# Mutations in a minibinder against a Paracoccaceae tail terminator

The surface covered by the binder consisted mostly of β-strands, together with an adjoining loop and a short stretch of helix. It belongs to the tail terminator protein from Paracoccaceae, and the sequence used may represent one domain of that protein. All structures and binding outcomes described here came from computation, not from measurement.

Target sequence: MTHYRTAYRNAVKDAIAGDAAFGDFTFLPAWSQKIDPSQLPVFGVATPSEGSSRQGGDTVHRVTTVRVAMKVVEAGDIEAELDDLSFDIEALVLPVLEPLSHIVELNSTATSTEAGGERKTGTLVMDFSVTRFTDAGNAT

Starting binder sequence: SAQERLWRILAKIIYLLWLKVEEYKNDPKMRAVYVSMLRFMGALAEENRKNGKLSEENYKQLMLPVRAGIN

Structure prediction before any mutation:
């Protein structure tokens, strides 16, 4: 029996890691803010928060944030690279989360770049909102 | 697959109806309208389970928001 939040993370990780466009990315099971540039490019998948409310019929309405984080190094146009990554991630993630939920939405996309000579480091964070109902006290 | 497409359609409709039940929680007449629609969708989901067009697991997932809204 797999917890539904674990199923979310696994589905997203497998979709990204299995796609040819991300063949050179290393999956980080525990995301760190201090990542050695030699490790790049990297990605992580987390479920950092969930809102829940008890409903009638002994059920719980749950809205889970599924976060995809990436860090890359690019010699060319880092902003364009982050845009391309965000498009690919949206296209990969929505279809694998949709069958696990009543509804899934991309809530936010955030990028940042670090200035630095000829090579720049970019960070991409995408948060998806995934809605599920469970029986009270059940993780499925 | 045909079962996956049916699940997606029903899941979205049922969730939207549940949202309406919650929206009208302080308007008993309007809430009753949307509860009636949720009950109909629950019966439809049950019929599709019986006919093999929905798996037992998908049926159970659809019925959670139905149960939430009618109670």
């Amino acid at each position: 029996m797999t917890h539904y939040r674990t199923a979310y993370r696994n589905a997203v990780k497998d979709a990204i890691a299995g796609d040819a466009a991300f063949g050179d990315f290393t999956f980080l099971p525990a995301w760190s803010q201090k990542i050695d540039p030699s490790q790049l490019p990297v990605f992580g998948v987390a479920t950092p928060s969930e809102g829940s409310s008890r409903q009638g019929g002994d059920t719980v309405h749950r809205v889970t944030t599924v976060r995809v984080a990436m860090k890359v190094v690019e010699a060319g146009d880092i902003e364009a690279e982050l845009d391309d990554l965000s498009f690919d991630i949206e296209a990969l993630v929505l279809p694998v989360l949709e069958p696990l939920s009543h509804i899934v939405e991309l809530n936010s996309t955030a990028t940042s770049t670090e200035a630095g000579g000829e090579r720049k480091t970019g960070t991409l964070v995408m948060d998806f909102s995934v809605t599920r109902f469970t029986d009270a006290g059940n993780a499925t | 697959s045909a079962q996956e497409r049916l699940w997606r359609i029903l899941a979205k409709i049922i969730y939207l109806l549940w949202l309406k039940v919650e929206e009208y929680k302080n308007d008993p007449k309007m809430r009753a309208v949307y509860v009636s629609m949720l009950r109909f969708m629950g019966a439809l989901a049950e019929e599709n389970r019986k006919n093999g067009k929905l798996s037992e697991e998908n049926y159970k997932q659809l019925m959670l928001p139905v149960r939430a809204g009618i109670n």

The 71-residue minibinder met this surface mainly through its helices 1 and 3. Each trial made one mutation in the template, meaning the best design up to that point, and was judged against it.

## Tryptophans of binder helix 1

The first trial, Trp7Tyr, replaced a residue that hydrogen-bonded to the backbone of the target's Pro99. The modelled interface improved, and the variant became the template. Tyr7 lay against Pro99 and Ser101 and hydrogen-bonded to the Ser101 backbone, while the binder's Glu4 also came to rest on Pro99. The smaller ring may fit this edge of the site more closely while still supplying a hydrogen-bond donor.

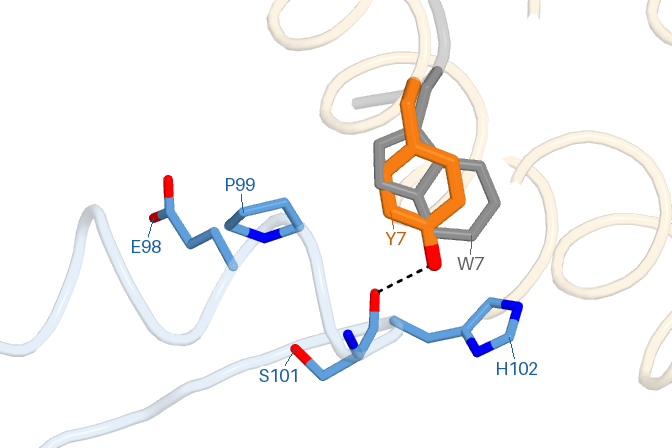
Trp7Tyr near the target's Glu98, Pro99, Ser101 and His102, with the old side chain in gray, the new one in orange and target residues in blue. Here and below, any dashes link polar atoms that lie close in one sampled model; a bond that most other predictions lack is treated as absent in the text.

Trp18Val altered a side chain that covered the target's Gln55, His61 and Phe133. Computed binding fell sharply. The variant could not be placed on the target with confidence, so its contacts are unknown, but valine is probably too short to span the surface that the indole covered.

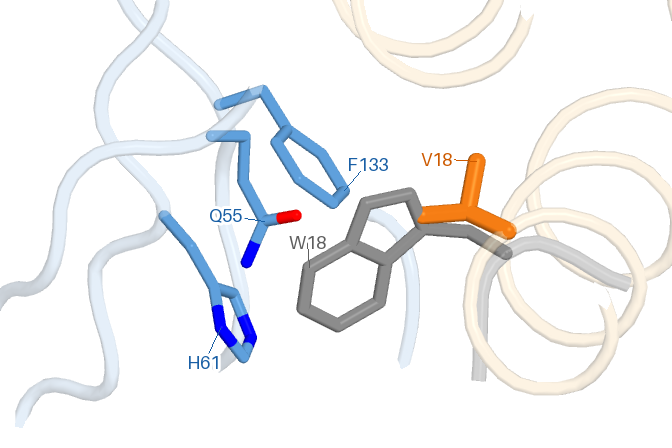
Trp18Val with the target's Gln55, His61 and Phe133.

## Binder helix 3 near the target's His102

Pro65 of the binder sat against the target's His102 and Phe133, and Pro65Leu put a longer hydrophobic side chain there. This variant was predicted to bind far more weakly. No reliable bound arrangement emerged, perhaps because leucine needs more room than the two target rings leave.

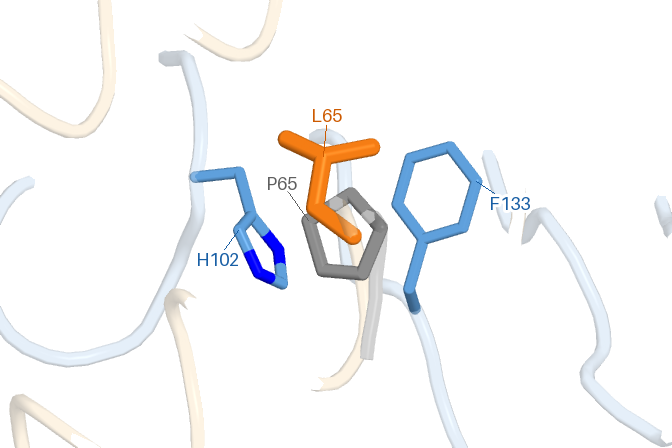
Pro65Leu with the target's His102 and Phe133.

Pro65Ile placed a β-branched residue at the same contact with His102 and Phe133. The modelled interface deteriorated greatly. Ile65 still touched both rings, but on helix 1, Glu4 and Tyr7 lost their contact with the target's Pro99, and Ala11 lost its contact with His102. Extra bulk on helix 3 may have shifted the seating of the whole binder.

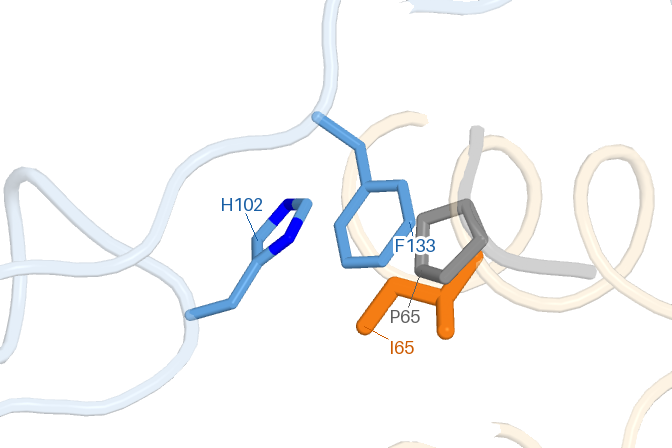
Pro65Ile with the target's His102 and Phe133.

Pro65Val tested a smaller branched residue against the same pair of rings. Computed binding again went down steeply. Val65 kept both contacts, yet Glu4 and Tyr7 drew away from Pro99, and the salt bridge from the binder's Arg8 to the target's Glu98 was lost. The three substitutions suggest that proline's compact ring, or the backbone shape it imposes, lets both helices settle at once.

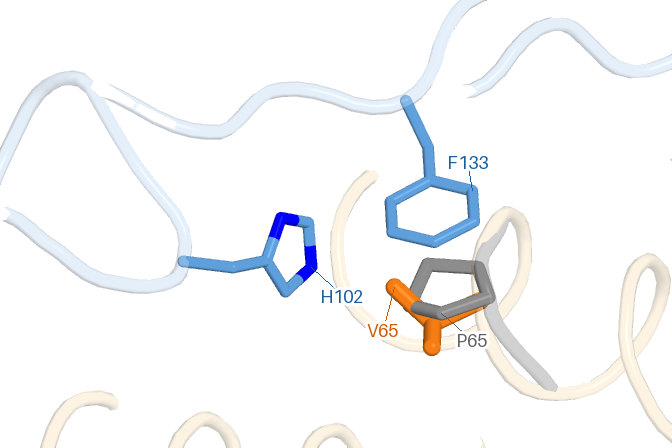
Pro65Val with the target's His102 and Phe133.

Gln61Val changed a binder residue that, in the template, hydrogen-bonded to the target's His102 through its backbone and also formed a hydrogen bond with Arg132. Predicted binding was weaker. The backbone bond survived, but the bond to Arg132 did not. That loss is the likely cost, since a valine side chain has no polar group.

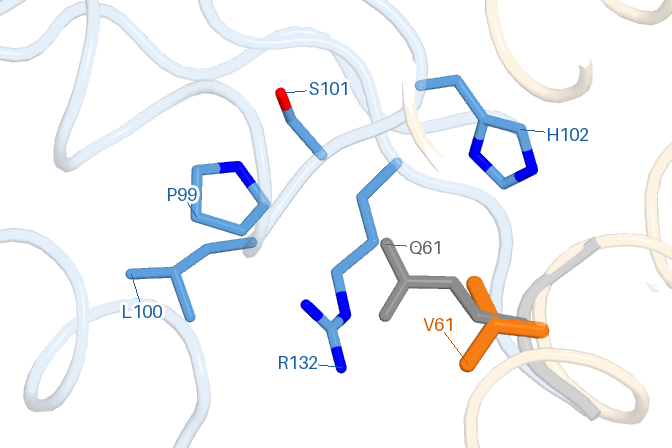
Gln61Val with the target's Pro99, Leu100, Ser101, His102 and Arg132.

Leu62Arg introduced a charge at a binder position that only grazed the target's His102. The modelled interface deteriorated. Arg62 formed a hydrogen bond with His102 and the binder's Arg8 reached Pro99, but Tyr7 lost its bond to the Ser101 backbone and Glu4 left Pro99. The new interactions apparently did not make up for the disturbance to helix 1.

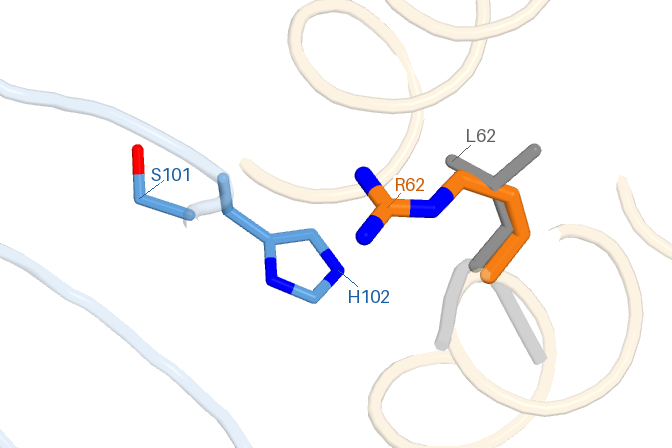
Leu62Arg with the target's Ser101 and His102.

## Around the target's Glu98 and Gln55

Lys12Ala removed the binder lysine that formed a salt bridge with the target's Glu98. Computed binding went down. Ala12 made only faint contact with His102 and Ile103, and Glu4 again moved off Pro99. The charge pair probably helps to hold helix 1 in place, and a methyl group offers little in exchange.

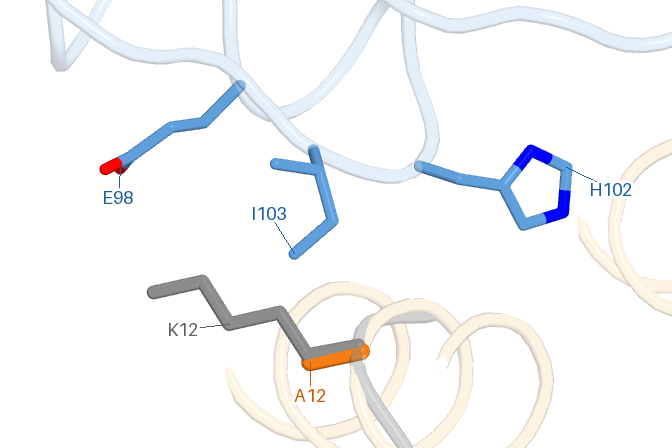
Lys12Ala with the target's Glu98, His102 and Ile103.

In Ala68His, an imidazole replaced a binder methyl group that nestled against the target's Gln55 and Phe133. The variant was predicted to bind much more weakly, and its position on the target was uncertain. Helix 3 seems to approach the strands too closely here to accommodate a ring.

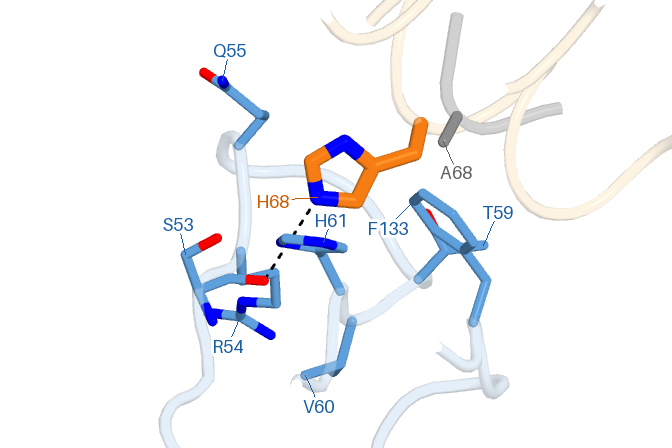
Ala68His with the target's Ser53, Arg54, Gln55, Thr59, Val60, His61 and Phe133.

Arg8Ala truncated a binder residue that lay along the target's Glu98 and also formed a salt bridge with it. Computed binding was essentially unchanged, and the template was kept. Ala8 had no persistent contact with the target. On helix 3, Leu64 gained contact with Thr59, while Ala68 lost contact with Phe133. This salt bridge appeared dispensable, possibly because Lys12 already paired with the same glutamate.

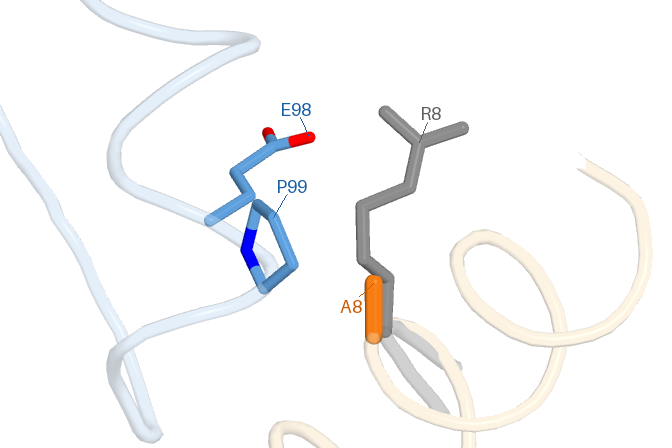
Arg8Ala with the target's Glu98 and Pro99.

Glu22Met exchanged an acidic residue for a hydrophobic one at a point where helix 1 just brushed the target's Gln55. The variant was predicted to bind more tightly, and Met22 joined Tyr7 in the template. Methionine was likewise only in marginal contact with Gln55, and the binder's Glu4 lost contact with Pro99, so the contacts do not explain the gain.

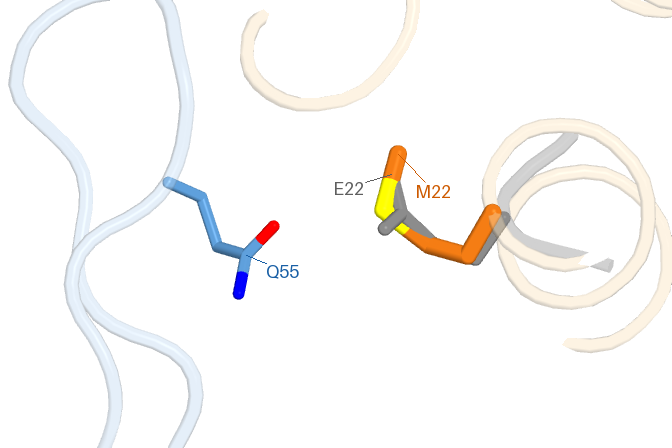
Glu22Met with the target's Gln55.

## The target-facing side of helix 1

Tyr15Leu altered a binder residue that hydrogen-bonded to the target's His61 and lay against His102, Ile103, Thr131 and Phe133. The modelled interface deteriorated severely. Leu15 retained Ile103, Thr131 and Phe133 but engaged neither histidine, and the binder's Gln61 lost its bond to Arg132. Hydrophobic bulk alone seemed unable to replace the tyrosine's reach and hydroxyl group.

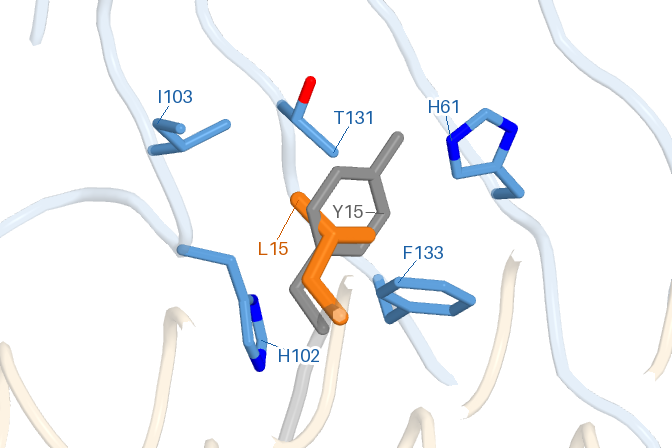
Tyr15Leu with the target's His61, His102, Ile103, Thr131 and Phe133.

Ala11His enlarged a small binder residue that rested on the target's His102. A large drop in computed binding followed. His11 kept that contact and hydrogen-bonded to the Ser101 backbone. However, Tyr7 lost both its own bond to that backbone and its contact with Pro99, and the binder's Gln61 lost its backbone bond to His102. The histidine probably crowded out interactions worth more than the one it added.

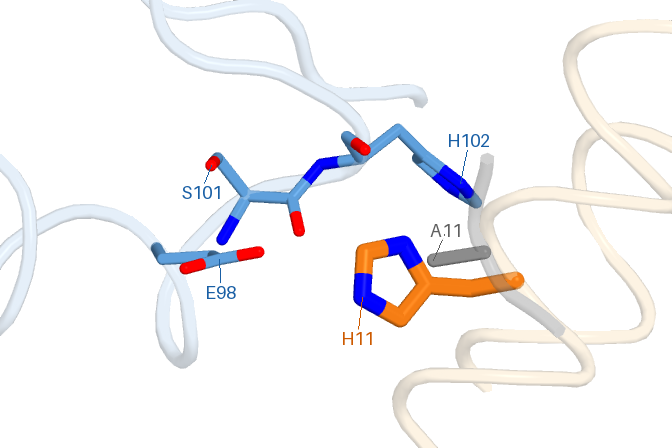
Ala11His with the target's Glu98, Ser101 and His102.

Met22Tyr returned to the binder position that skimmed the target's Gln55. Predicted binding weakened, so methionine stayed. Tyr22 was also only in slight contact with Gln55, and the contacts again offer no explanation for the difference.

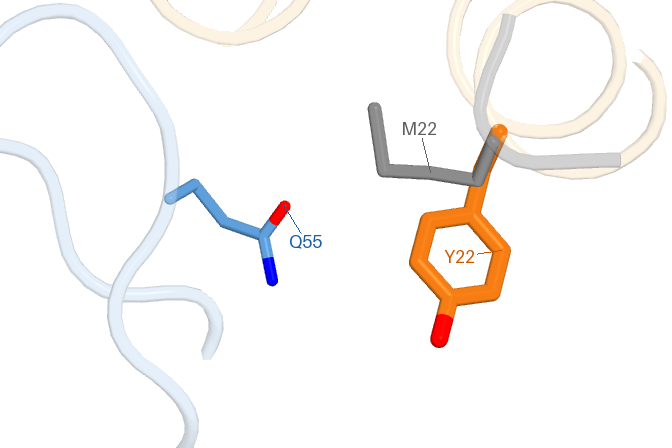
Met22Tyr with the target's Gln55.

Tyr15Gln substituted a flexible amide for the ring that bonded to the target's His61 and covered His102, Ile103, Thr131 and Phe133. The design was predicted to bind far more weakly. Gln15 reached only His102 and Ile103, and the bond from the binder's Gln61 to Arg132 disappeared. Leucine and glutamine each preserved a different part of the tyrosine's footprint, and neither bonded to His61, suggesting that this site needs a broad ring with a polar tip.

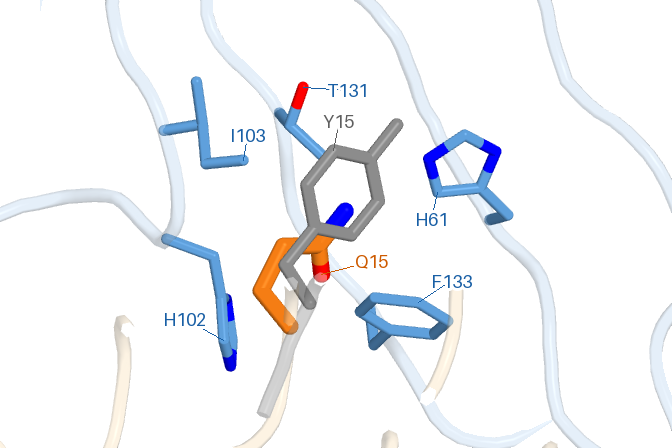
Tyr15Gln with the target's His61, His102, Ile103, Thr131 and Phe133.

## The flanks of the interface

Tyr7Gln replaced the binder tyrosine that lay on the target's Pro99 and hydrogen-bonded to the Ser101 backbone. Computed binding went down markedly. Although glutamine can donate hydrogen bonds, Gln7 made no lasting contact with the target. Tryptophan and tyrosine had both engaged this edge, so a rigid aromatic ring probably helps to hold the donor in position.

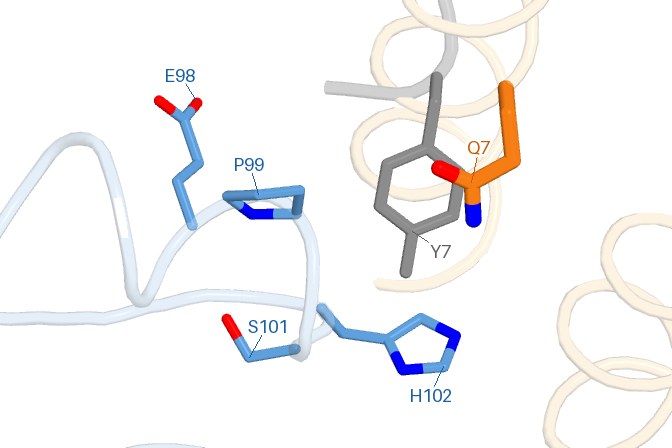
Tyr7Gln with the target's Glu98, Pro99, Ser101 and His102.

Arg67Gln neutralized a helix 3 residue that formed a salt bridge with the target's Asp135 and a hydrogen bond with the Gly57 backbone. The modelled interface deteriorated substantially. Gln67 had no stable partner on the target. The binder's Gln61 gained contact with His102 and a bond to the Phe133 backbone, and Ala68 traded Phe133 for Thr59. These adjustments apparently could not replace the length and charge with which arginine linked the loop to the strand.

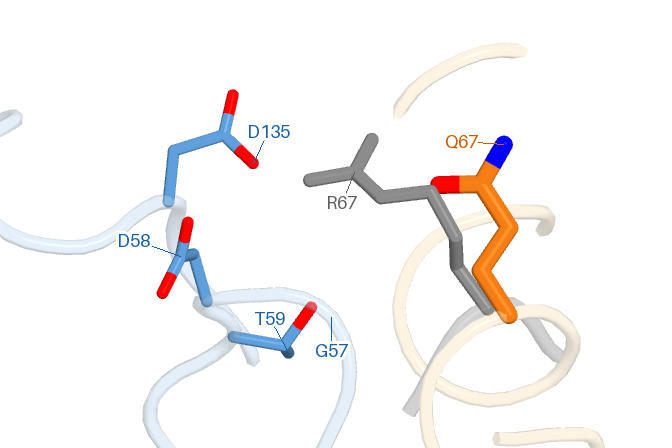
Arg67Gln with the target's Gly57, Asp58, Thr59 and Asp135.

Arg8Ile put a branched hydrophobic residue in place of the binder arginine that lay against the target's Glu98 and paired with its charge. Computed binding went up, and the variant became the template. Ile8 rested on both Glu98 and Pro99, Glu4 regained Pro99, and the binder's Gln61 hydrogen-bonded to the Phe133 backbone. Since alanine had made no appreciable difference here, the gain probably reflected added nonpolar contact more than removal of the charge.

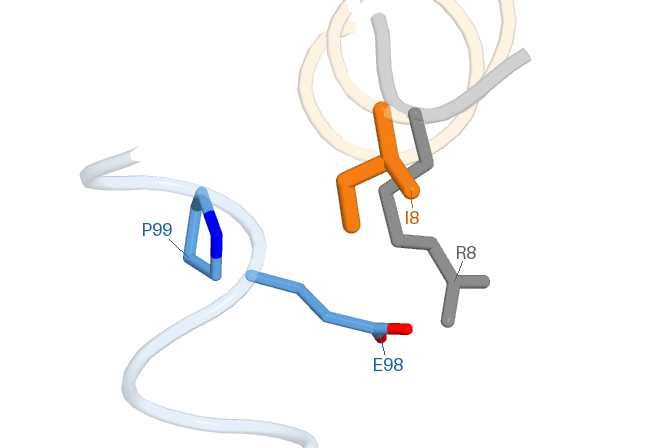
Arg8Ile with the target's Glu98 and Pro99.

## The resulting interface

The best design overall carried Trp7Tyr/Arg8Ile/Glu22Met. It was predicted to bind far more tightly than the starting design, and its interface was modelled with confidence.

Final binder sequence: SAQERLYIILAKIIYLLWLKVMEYKNDPKMRAVYVSMLRFMGALAEENRKNGKLSEENYKQLMLPVRAGIN

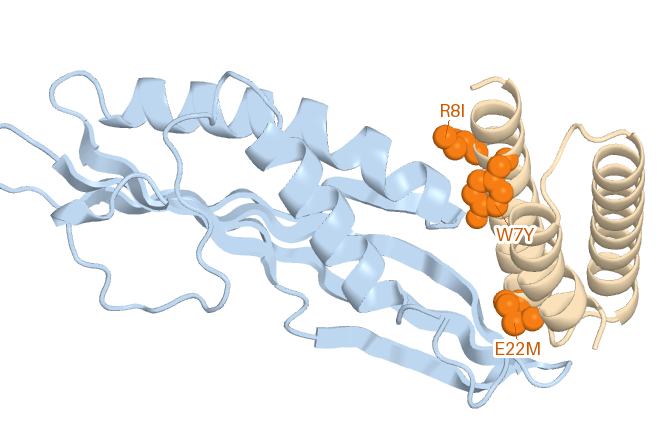
The whole final complex, with the target in pale blue, the binder in pale orange and the side chains that differ from the start as orange spheres.

The predictions favored large aromatic residues over the target's strands: tyrosine at binder position 15, reaching from His61 to His102, and tryptophan at 18, covering Gln55, His61 and Phe133. At the target's Pro99 edge, they favored tyrosine at 7, bonded to the Ser101 backbone, and a hydrophobic residue such as isoleucine at 8. Methionine was preferred at 22, for reasons the contacts did not reveal.

The polar partners favored by the predictions were the binder's Arg67 for the target's Asp135 and Gly57, Lys12 for Glu98, and Gln61 for Arg132. Where the helices approached the target's His102 and Phe133, the models preferred the compact Ala11, Pro65 and Ala68. They argued against enlarging those residues, removing the aromatic rings, or adding a hydrogen bond that displaces existing ones, as histidine at 11 and arginine at 62 did.